User: The target is a DUF4145 domain-containing protein from a eukaryote, possibly just one domain of it: MGQGSSKYAHASNDYELVIKCSKELEFILEHDFSATGRGLHEKISSATNLPPELARQMRYLATIRNKLIHERGFDAIPDRANFIAKFEQSAKELETIVKARRGPSGDGACIIM

The starting binder is an antibody Fv: VH: QVQLQESGPGLVKPSETLSLTCTVSGFSVSTAIIHWVRQAPGKGLEWLGVIDNGGATDYNTPFTSRLTISVDTSKNQFSLKLSSVTAADTAVYYCARENELYFDHWGQGTLVTVSS VL: EIVLTQSPDFQSVTPKEKVTITCRASQSVLVILHWYQQKPDQSPKLLIKHATTLQSGIPSRFSGSGSGTDFTLTINSLEAEDAATYYCQQGDTTPLTFGQGTKLEIK

Predicted structure:
Amino acid sequence: MGQGSSKYAHASNDYELVIKCSKELEFILEHDFSATGRGLHEKISSATNLPPELARQMRYLATIRNKLIHERGFDAIPDRANFIAKFEQSAKELETIVKARRGPSGDGACIIM
Amino acid sequence: QVQLQESGPGLVKPSETLSLTCTVSGFSVSTAIIHWVRQAPGKGLEWLGVIDNGGATDYNTPFTSRLTISVDTSKNQFSLKLSSVTAADTAVYYCARENELYFDHWGQGTLVTVSS
Amino acid sequence: EIVLTQSPDFQSVTPKEKVTITCRASQSVLVILHWYQQKPDQSPKLLIKHATTLQSGIPSRFSGSGSGTDFTLTINSLEAEDAATYYCQQGDTTPLTFGQGTKLEIK
Repeated sequence: MGQGSSKYAHASNDYELVIKCSKELEFILEHDFSATGRGLHEKISSATNLPPELARQMRYLATIRNKLIHERGFDAIPDRANFIAKFEQSAKELETIVKARRGPSGDGACIIM
Repeated sequence: QVQLQESGPGLVKPSETLSLTCTVSGFSVSTAIIHWVRQAPGKGLEWLGVIDNGGATDYNTPFTSRLTISVDTSKNQFSLKLSSVTAADTAVYYCARENELYFDHWGQGTLVTVSS
Repeated sequence: EIVLTQSPDFQSVTPKEKVTITCRASQSVLVILHWYQQKPDQSPKLLIKHATTLQSGIPSRFSGSGSGTDFTLTINSLEAEDAATYYCQQGDTTPLTFGQGTKLEIK
């Protein structure tokens, strides 16, 4: 359950980090939460039954990614450790919700740990 | 085009319940995140609470025992109820739509006066 | 709860001059800090979102800067219609909070 933090902490730069984090969250939202749309903000908005605090945390992550990609002069995550912590907590919370929805008998080994 | 409009009684007696509606158009109620904000005459903005697209609510701490925010999707309406009002609850009340953690559209506001 | 403190509370300035309004957060809100303009008897109007991003339709004389706890709204070459009260707002953590406001008069 705690292996995601070490993997993402090793990204070589902030652009790589936001791309990897966004891909992981978008995948989970699309496959397990019926999310649609082109970007992470839209997927968060269309996802089913997200806890409000989790949704807000993921919107922060989406905001940082979008600023890095689109805003001239914004070239680094202001607090990289905080970004990683929020991402890992978000992924863990999503995994917990998915696990509760599926029940013990429906998923022998596919839980993000 | 996105529109929000608050409505309700302009005058409410102390100890009674203030009831407001926010009628919306130009966006899907089912994906909307709607906040309520108030402003006492001559004062600043005070956040009251939110209802998210799944119907979950979160209220500012001073209001947790008195405030209810709800939605009626069949009427494209959001509602605010504030019980046990006092003169301190006199304010202009706004509904606002959240997009990407900011408020992109506000209603025009409705003044509610709490007076005997 | 995150307290936002604006400075100054009030400022009277001459048209065409540069105005700077600051907002200090009691803890980091990263870049989730927004600026609104409110004219008398009107609802607030979004100027700047996410600390630095100009809202569509807002004149380029408005700009925002900062991250973390210290933020600035700048108005270059002030216009008469910019007389208003300006609020910062953090959207990072509930309860959402506003600064106390900065009233700007043009003289």

Where is the site?

Model: It is mostly helical, running from target His41 and Ser45 past Pro52 to Arg56, Arg59, Tyr60, Thr63, Ile64 and Lys67, with loop residues such as Phe74 and Pro78 alongside. All structures and binding effects here come from evaluating computed models, not from measurement. Numbering is sequential along each chain; binder residues are marked heavy or light, and the rest are the target's.

User: What does the first trial, heavy Glu98Trp in CDR-H3, do?

Model: It is predicted to be harmful. Neither this variant nor the start can be placed reliably on the target, so contacts offer no explanation. The start remains the working design.

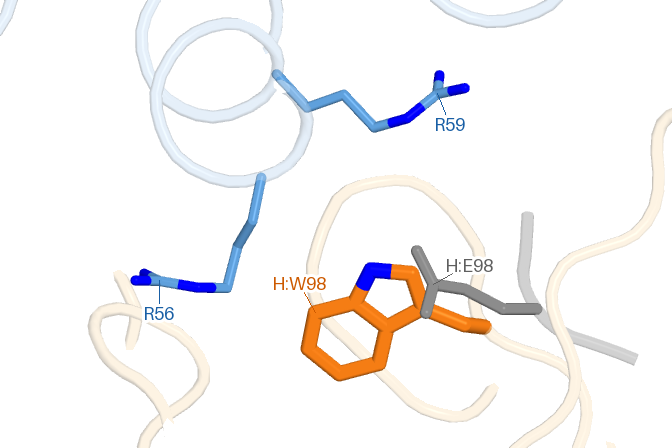
Heavy Glu98Trp, with the old side chain gray, the new one orange, and target Arg56 and Arg59 blue. These views use one predicted model apiece and draw its polar contacts as dashes; the description keeps to bonds found in a majority of the models.

User: What about heavy Asn53Lys in CDR-H2 with light Leu30Ser in CDR-L1?

Model: Predicted affinity is far higher, and both swaps enter the working design. A defined interface appears: heavy Lys53 rests against Ser45 and hydrogen-bonds to the backbone of Ser45 and Ala47, while light Ser30 sits against Tyr60. Lysine's long reach and amine suit exposed carbonyls, but either swap could be responsible.

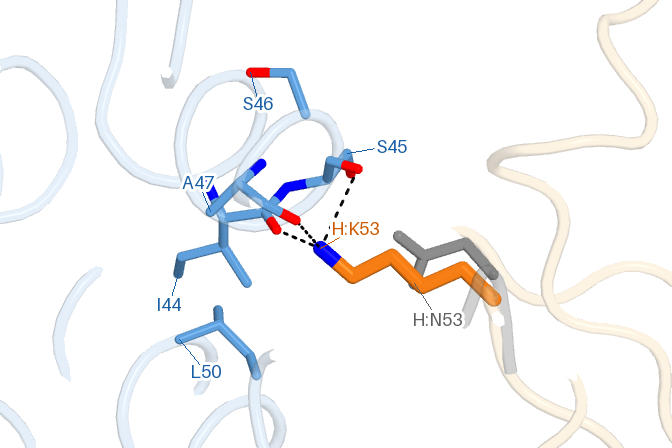
Heavy Asn53Lys with target Ser45, Ser46 and Ala47.

User: And heavy Glu100Tyr in CDR-H3?

Model: Predicted affinity is lower, so glutamate stays. Both side chains lie against His41, which leaves the decline unexplained.

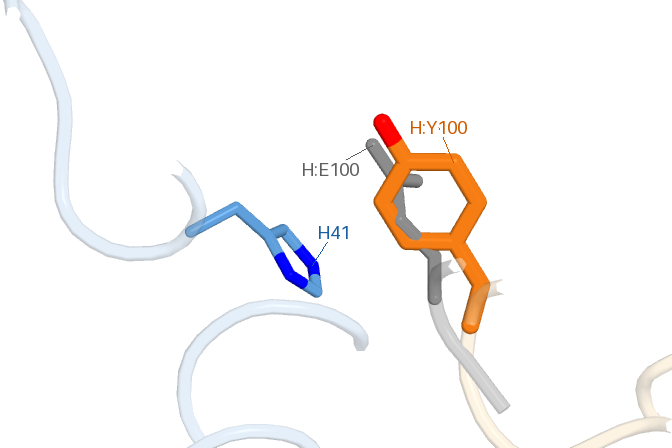
Heavy Glu100Tyr with target His41.

User: How does the neighboring heavy Leu101Tyr fare?

Model: It is predicted to be very harmful and is dropped. Leucine nestles against Arg56 and Arg59, whose long stems offer nonpolar surface. With tyrosine the binder has no dependable placement, perhaps because the ring is too bulky.

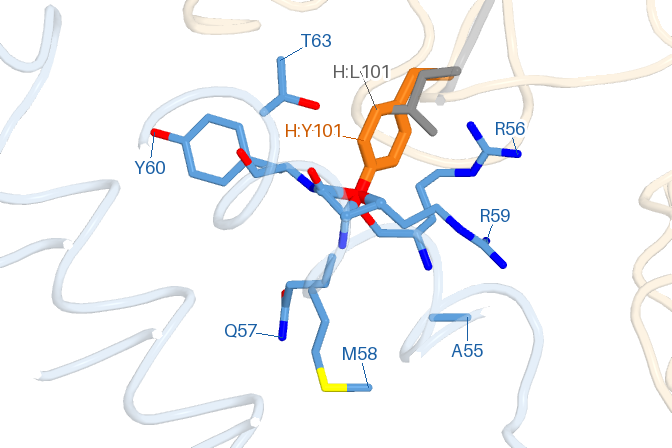
Heavy Leu101Tyr with target Arg56, Arg59 and Tyr60.

User: What happens with light Val31Trp in CDR-L1?

Model: The swap is predicted to be harmless but no improvement, so valine stays. Valine touches Ile64, Lys67 and Phe74. Tryptophan keeps the first two, reaches Thr63 and Pro78, and hydrogen-bonds to Tyr60. Elsewhere, heavy Asp52 gains a salt bridge to Arg59, while heavy Lys53 loses its Ala47 bond and light Ser30 leaves Tyr60. Gains and losses may cancel.

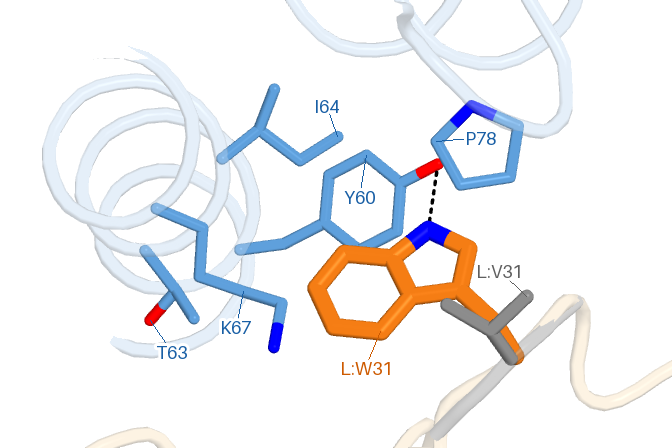
Light Val31Trp with target Tyr60, Ile64 and Lys67, the old binder overlaid on the new pose.

User: And light Ser30Met?

Model: Predicted affinity is much lower, and serine is retained. Methionine extends beyond Tyr60 to Asp79 and Asn82, and the heavy chain gains salt bridges to Arg59. However, light Ile32 leaves Thr63 and light Thr52 loses its hydrogen bond to Lys67. The longer side chain may unseat the light chain.

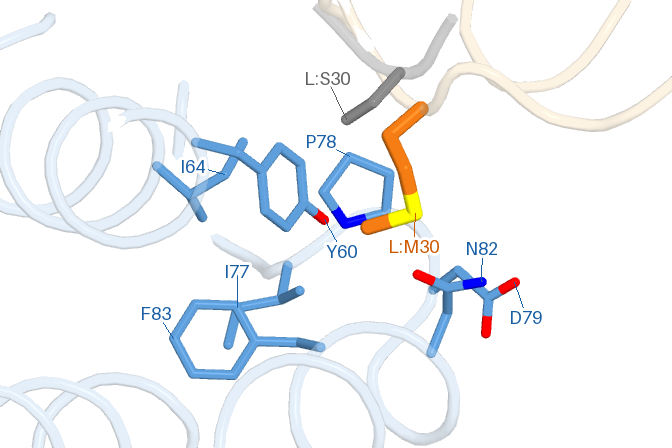
Light Ser30Met with target Tyr60, Asp79 and Asn82.

User: What does heavy Leu101Asp do?

Model: It is predicted to be harmful, so leucine stays. Despite its opposite charge, aspartate only grazes Arg56 and Arg59. Heavy Glu100 gains a backbone hydrogen bond to Arg59, but heavy Ala56 leaves Pro52. Nonpolar fit seems to matter more than charge here.

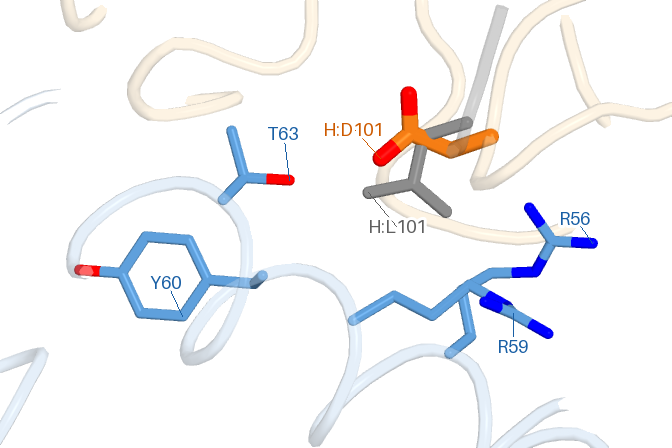
Heavy Leu101Asp with target Arg56, Arg59 and Thr63.

User: How about heavy His35Thr in CDR-H1 with heavy Lys53Met?

Model: The pair lowers predicted affinity, and neither is kept. Threonine gives up histidine's faint contact with Arg56. Methionine still touches Ser45, but has no amine to bond with the target backbone. That loss is a plausible cause, though this trial cannot separate the swaps.

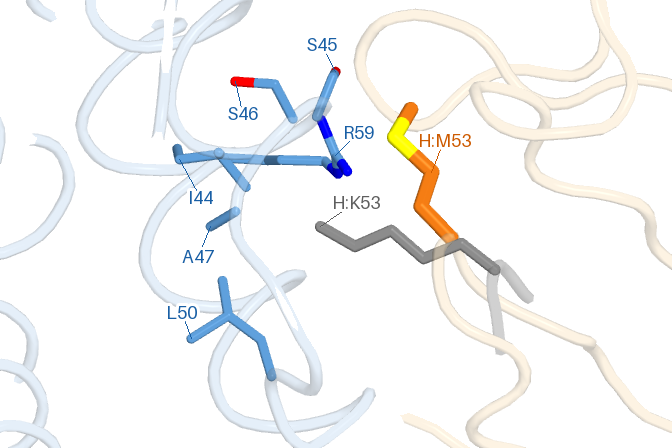
Heavy Lys53Met with target Ser45 and Ala47.

User: And light Ser30Trp?

Model: This is predicted to be very harmful and is set aside. Tryptophan keeps Tyr60 and adds Asp79, Asn82 and Lys86, while the heavy chain again gains bridges to Arg59. But light Ile32 loses Thr63, and hydrogen bonds vanish from light His50 to Lys67 and from heavy Lys53 to Ala47. As with methionine, bulk seems to cost more valuable contacts elsewhere.

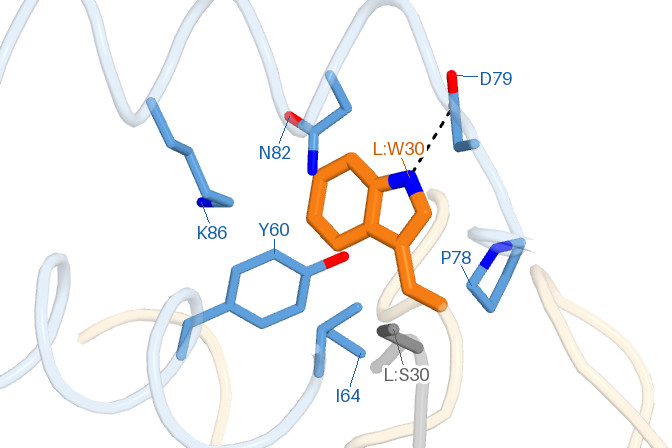
Light Ser30Trp with target Tyr60, Asp79, Asn82 and Lys86.

User: What about light Ser30Glu?

Model: Predicted affinity is lower, leaving the working design unchanged. Glutamate stays against Tyr60 and hydrogen-bonds to it and Asn82, but brings a negative charge near Asp79. Repulsion may outweigh the new bonds.

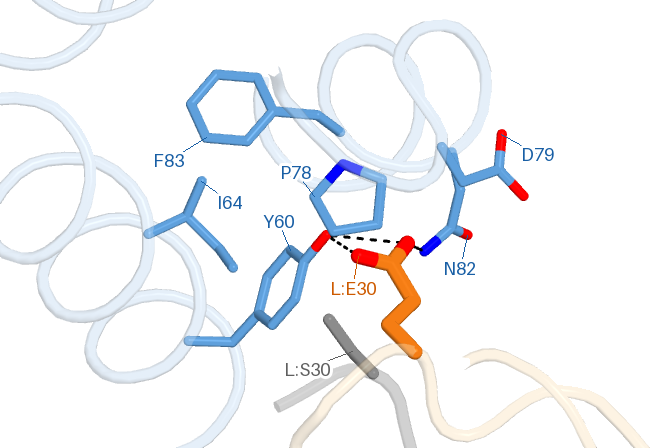
Light Ser30Glu with target Tyr60, Asp79 and Asn82.

User: How does heavy Asp52Tyr in CDR-H2 fare?

Model: It is predicted to be helpful and joins the working design. Aspartate hardly reaches target Pro52, whereas tyrosine lies against it, although heavy Ala56 loses its own contact there. Aromatic rings pair well with proline, which probably explains the gain.

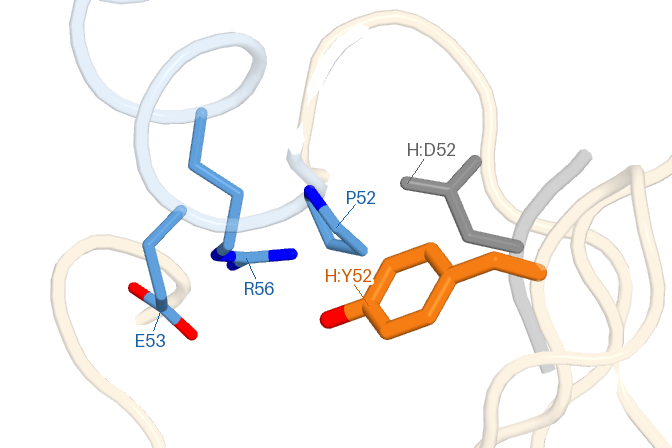
Heavy Asp52Tyr with target Pro52, Glu53 and Arg56.

User: And heavy Glu100Asp with light Ser30Ala?

Model: Together they leave predicted affinity far lower, and both are dropped. The original residues touch His41 and Tyr60 respectively, but with both trimmed, the binder's position becomes uncertain. Neither swap can be blamed alone.

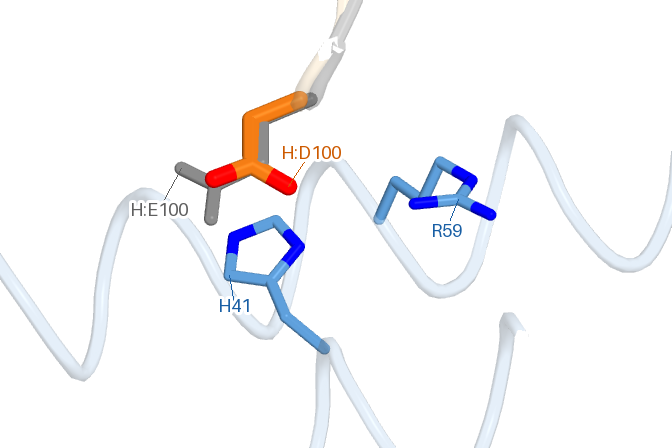
Heavy Glu100Asp with target His41 and Arg59.

User: What about heavy Lys53Ser with light Ile32Val in CDR-L1?

Model: The combination is predicted to be very harmful and is not kept. Serine merely brushes Ser45, losing lysine's bonds to the backbone. Valine loses Thr63 and most of isoleucine's contact with Tyr60. A new salt bridge from light Asp92 to Lys86 apparently cannot compensate.

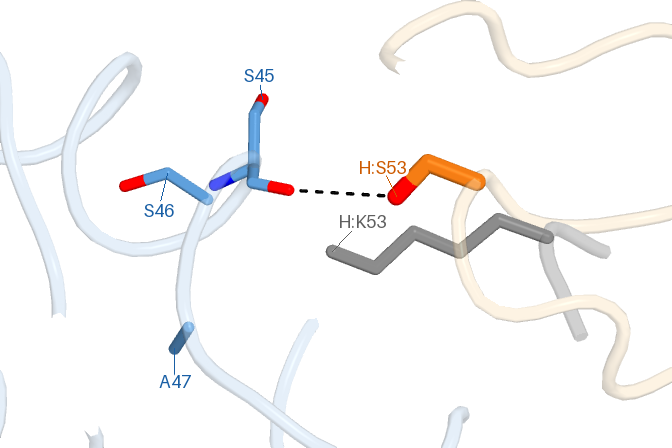
Heavy Lys53Ser with target Ser45, Ser46 and Ala47.

User: And light Ser30Ile with light Leu96Phe in CDR-L3?

Model: Predicted affinity is much lower, so neither carries forward. Beforehand, serine touches Tyr60 and leucine skims Arg56; afterward, no trustworthy arrangement emerges. Crowding by either larger side chain is possible.

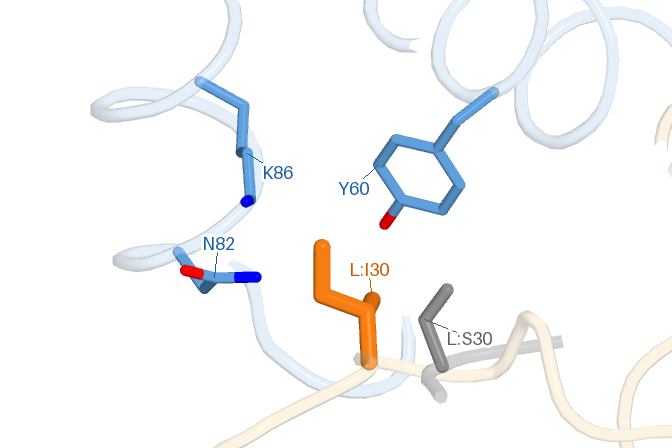
Light Ser30Ile with target Tyr60, Asn82 and Lys86.

User: What does light Ile32Val do alone?

Model: Even alone it is predicted to be very harmful, so isoleucine stays. Removing one carbon again loses Thr63 and leaves only a glancing contact with Tyr60. This could account for the earlier drop alongside heavy Lys53Ser, without showing that swap to be harmless.

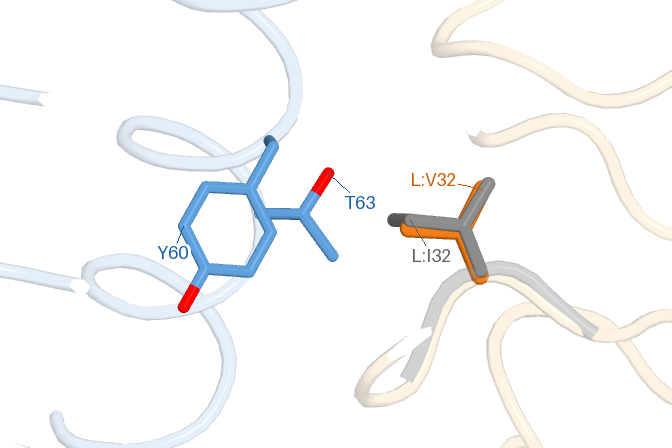
Light Ile32Val with target Tyr60 and Thr63.

User: How about heavy Tyr52Ile with heavy Leu101Glu?

Model: Predicted affinity is far lower, and both are discarded. The swaps remove the ring against target Pro52 and put a charge where leucine meets Arg56 and Arg59. Either could matter, but the modelled complex is too uncertain to interpret.

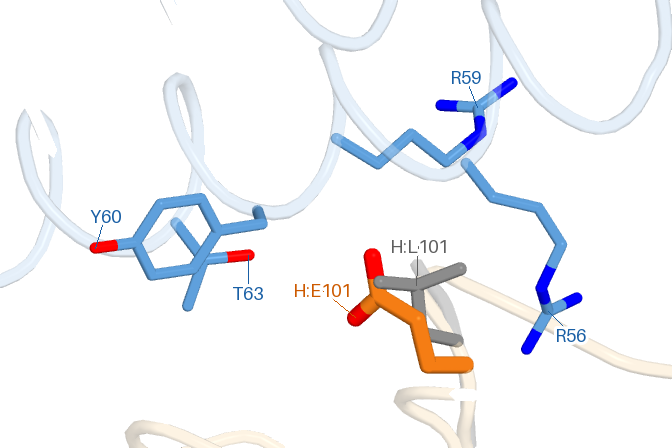
Heavy Leu101Glu with target Arg56 and Arg59, the variant overlaid on the earlier design's pose.

User: And light Asp92Leu in CDR-L3?

Model: Predicted affinity is higher, and the working design takes the leucine. Aspartate scarcely meets Arg56, whereas leucine settles against Tyr60, which heavy Leu101 now also touches. Better nonpolar cover for that ring seems to outweigh a lost hydrogen bond from light Thr53 to Lys67.

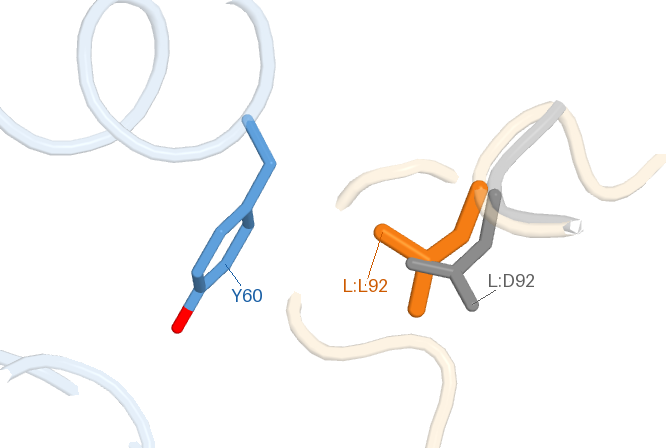
Light Asp92Leu with target Tyr60.

User: What happens with light His50Arg in CDR-L2?

Model: It is predicted to be very harmful, so histidine stays. Both residues touch Thr63 and make a backbone hydrogen bond to Lys67. Light Val31 loses Ile64, but that hardly explains so large a drop. Positive charge near Lys67 might contribute.

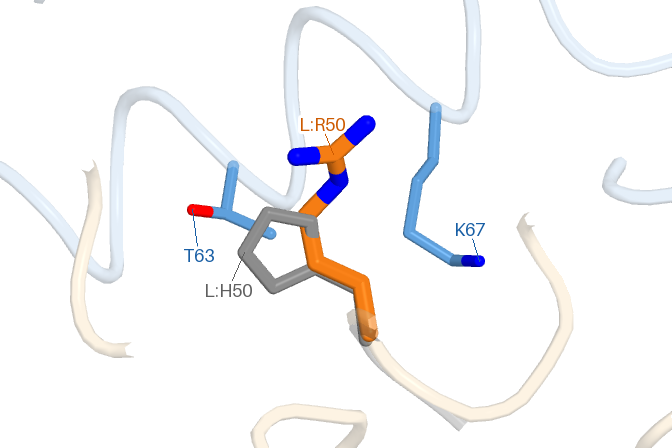
Light His50Arg with target Thr63 and Lys67.

User: Which design ranks best overall?

Model: The one carrying heavy Asp52Tyr, heavy Asn53Lys, light Leu30Ser and light Asp92Leu, with a confidently modelled interface and far higher predicted affinity than the start: VH: QVQLQESGPGLVKPSETLSLTCTVSGFSVSTAIIHWVRQAPGKGLEWLGVIYKGGATDYNTPFTSRLTISVDTSKNQFSLKLSSVTAADTAVYYCARENELYFDHWGQGTLVTVSS VL: EIVLTQSPDFQSVTPKEKVTITCRASQSVSVILHWYQQKPDQSPKLLIKHATTLQSGIPSRFSGSGSGTDFTLTINSLEAEDAATYYCQQGLTTPLTFGQGTKLEIK

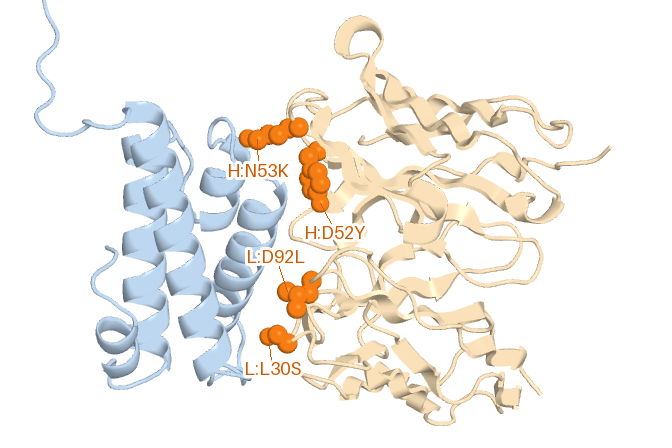
The final complex, with the target pale blue, the binder pale orange and side chains that differ from the start as orange spheres.

User: What does this target want from a binder?

Model: The predictions favor closely fitted nonpolar side chains around Tyr60: light Ile32, light Leu92 and heavy Leu101, which also lies against Arg56 and Arg59. They favor small, polar serine at light 30, an aromatic ring at heavy 52 against target Pro52, and probably lysine at heavy 53 to reach the backbone of Ser45 and Ala47.

Around these, the model has heavy Glu98 forming a salt bridge with Arg56, heavy Glu100 against His41, light Val31 against Ile64 and Phe74, and light His50 and light Thr52 hydrogen-bonding to Lys67.

The predictions disfavor bulk or negative charge at light 30, shortening light Ile32, arginine at light 50, tyrosine or aspartate at heavy 101, and the aromatic replacements tried at heavy 98 and 100. Extra contacts alone do not ensure higher predicted affinity, so weigh each against what it displaces.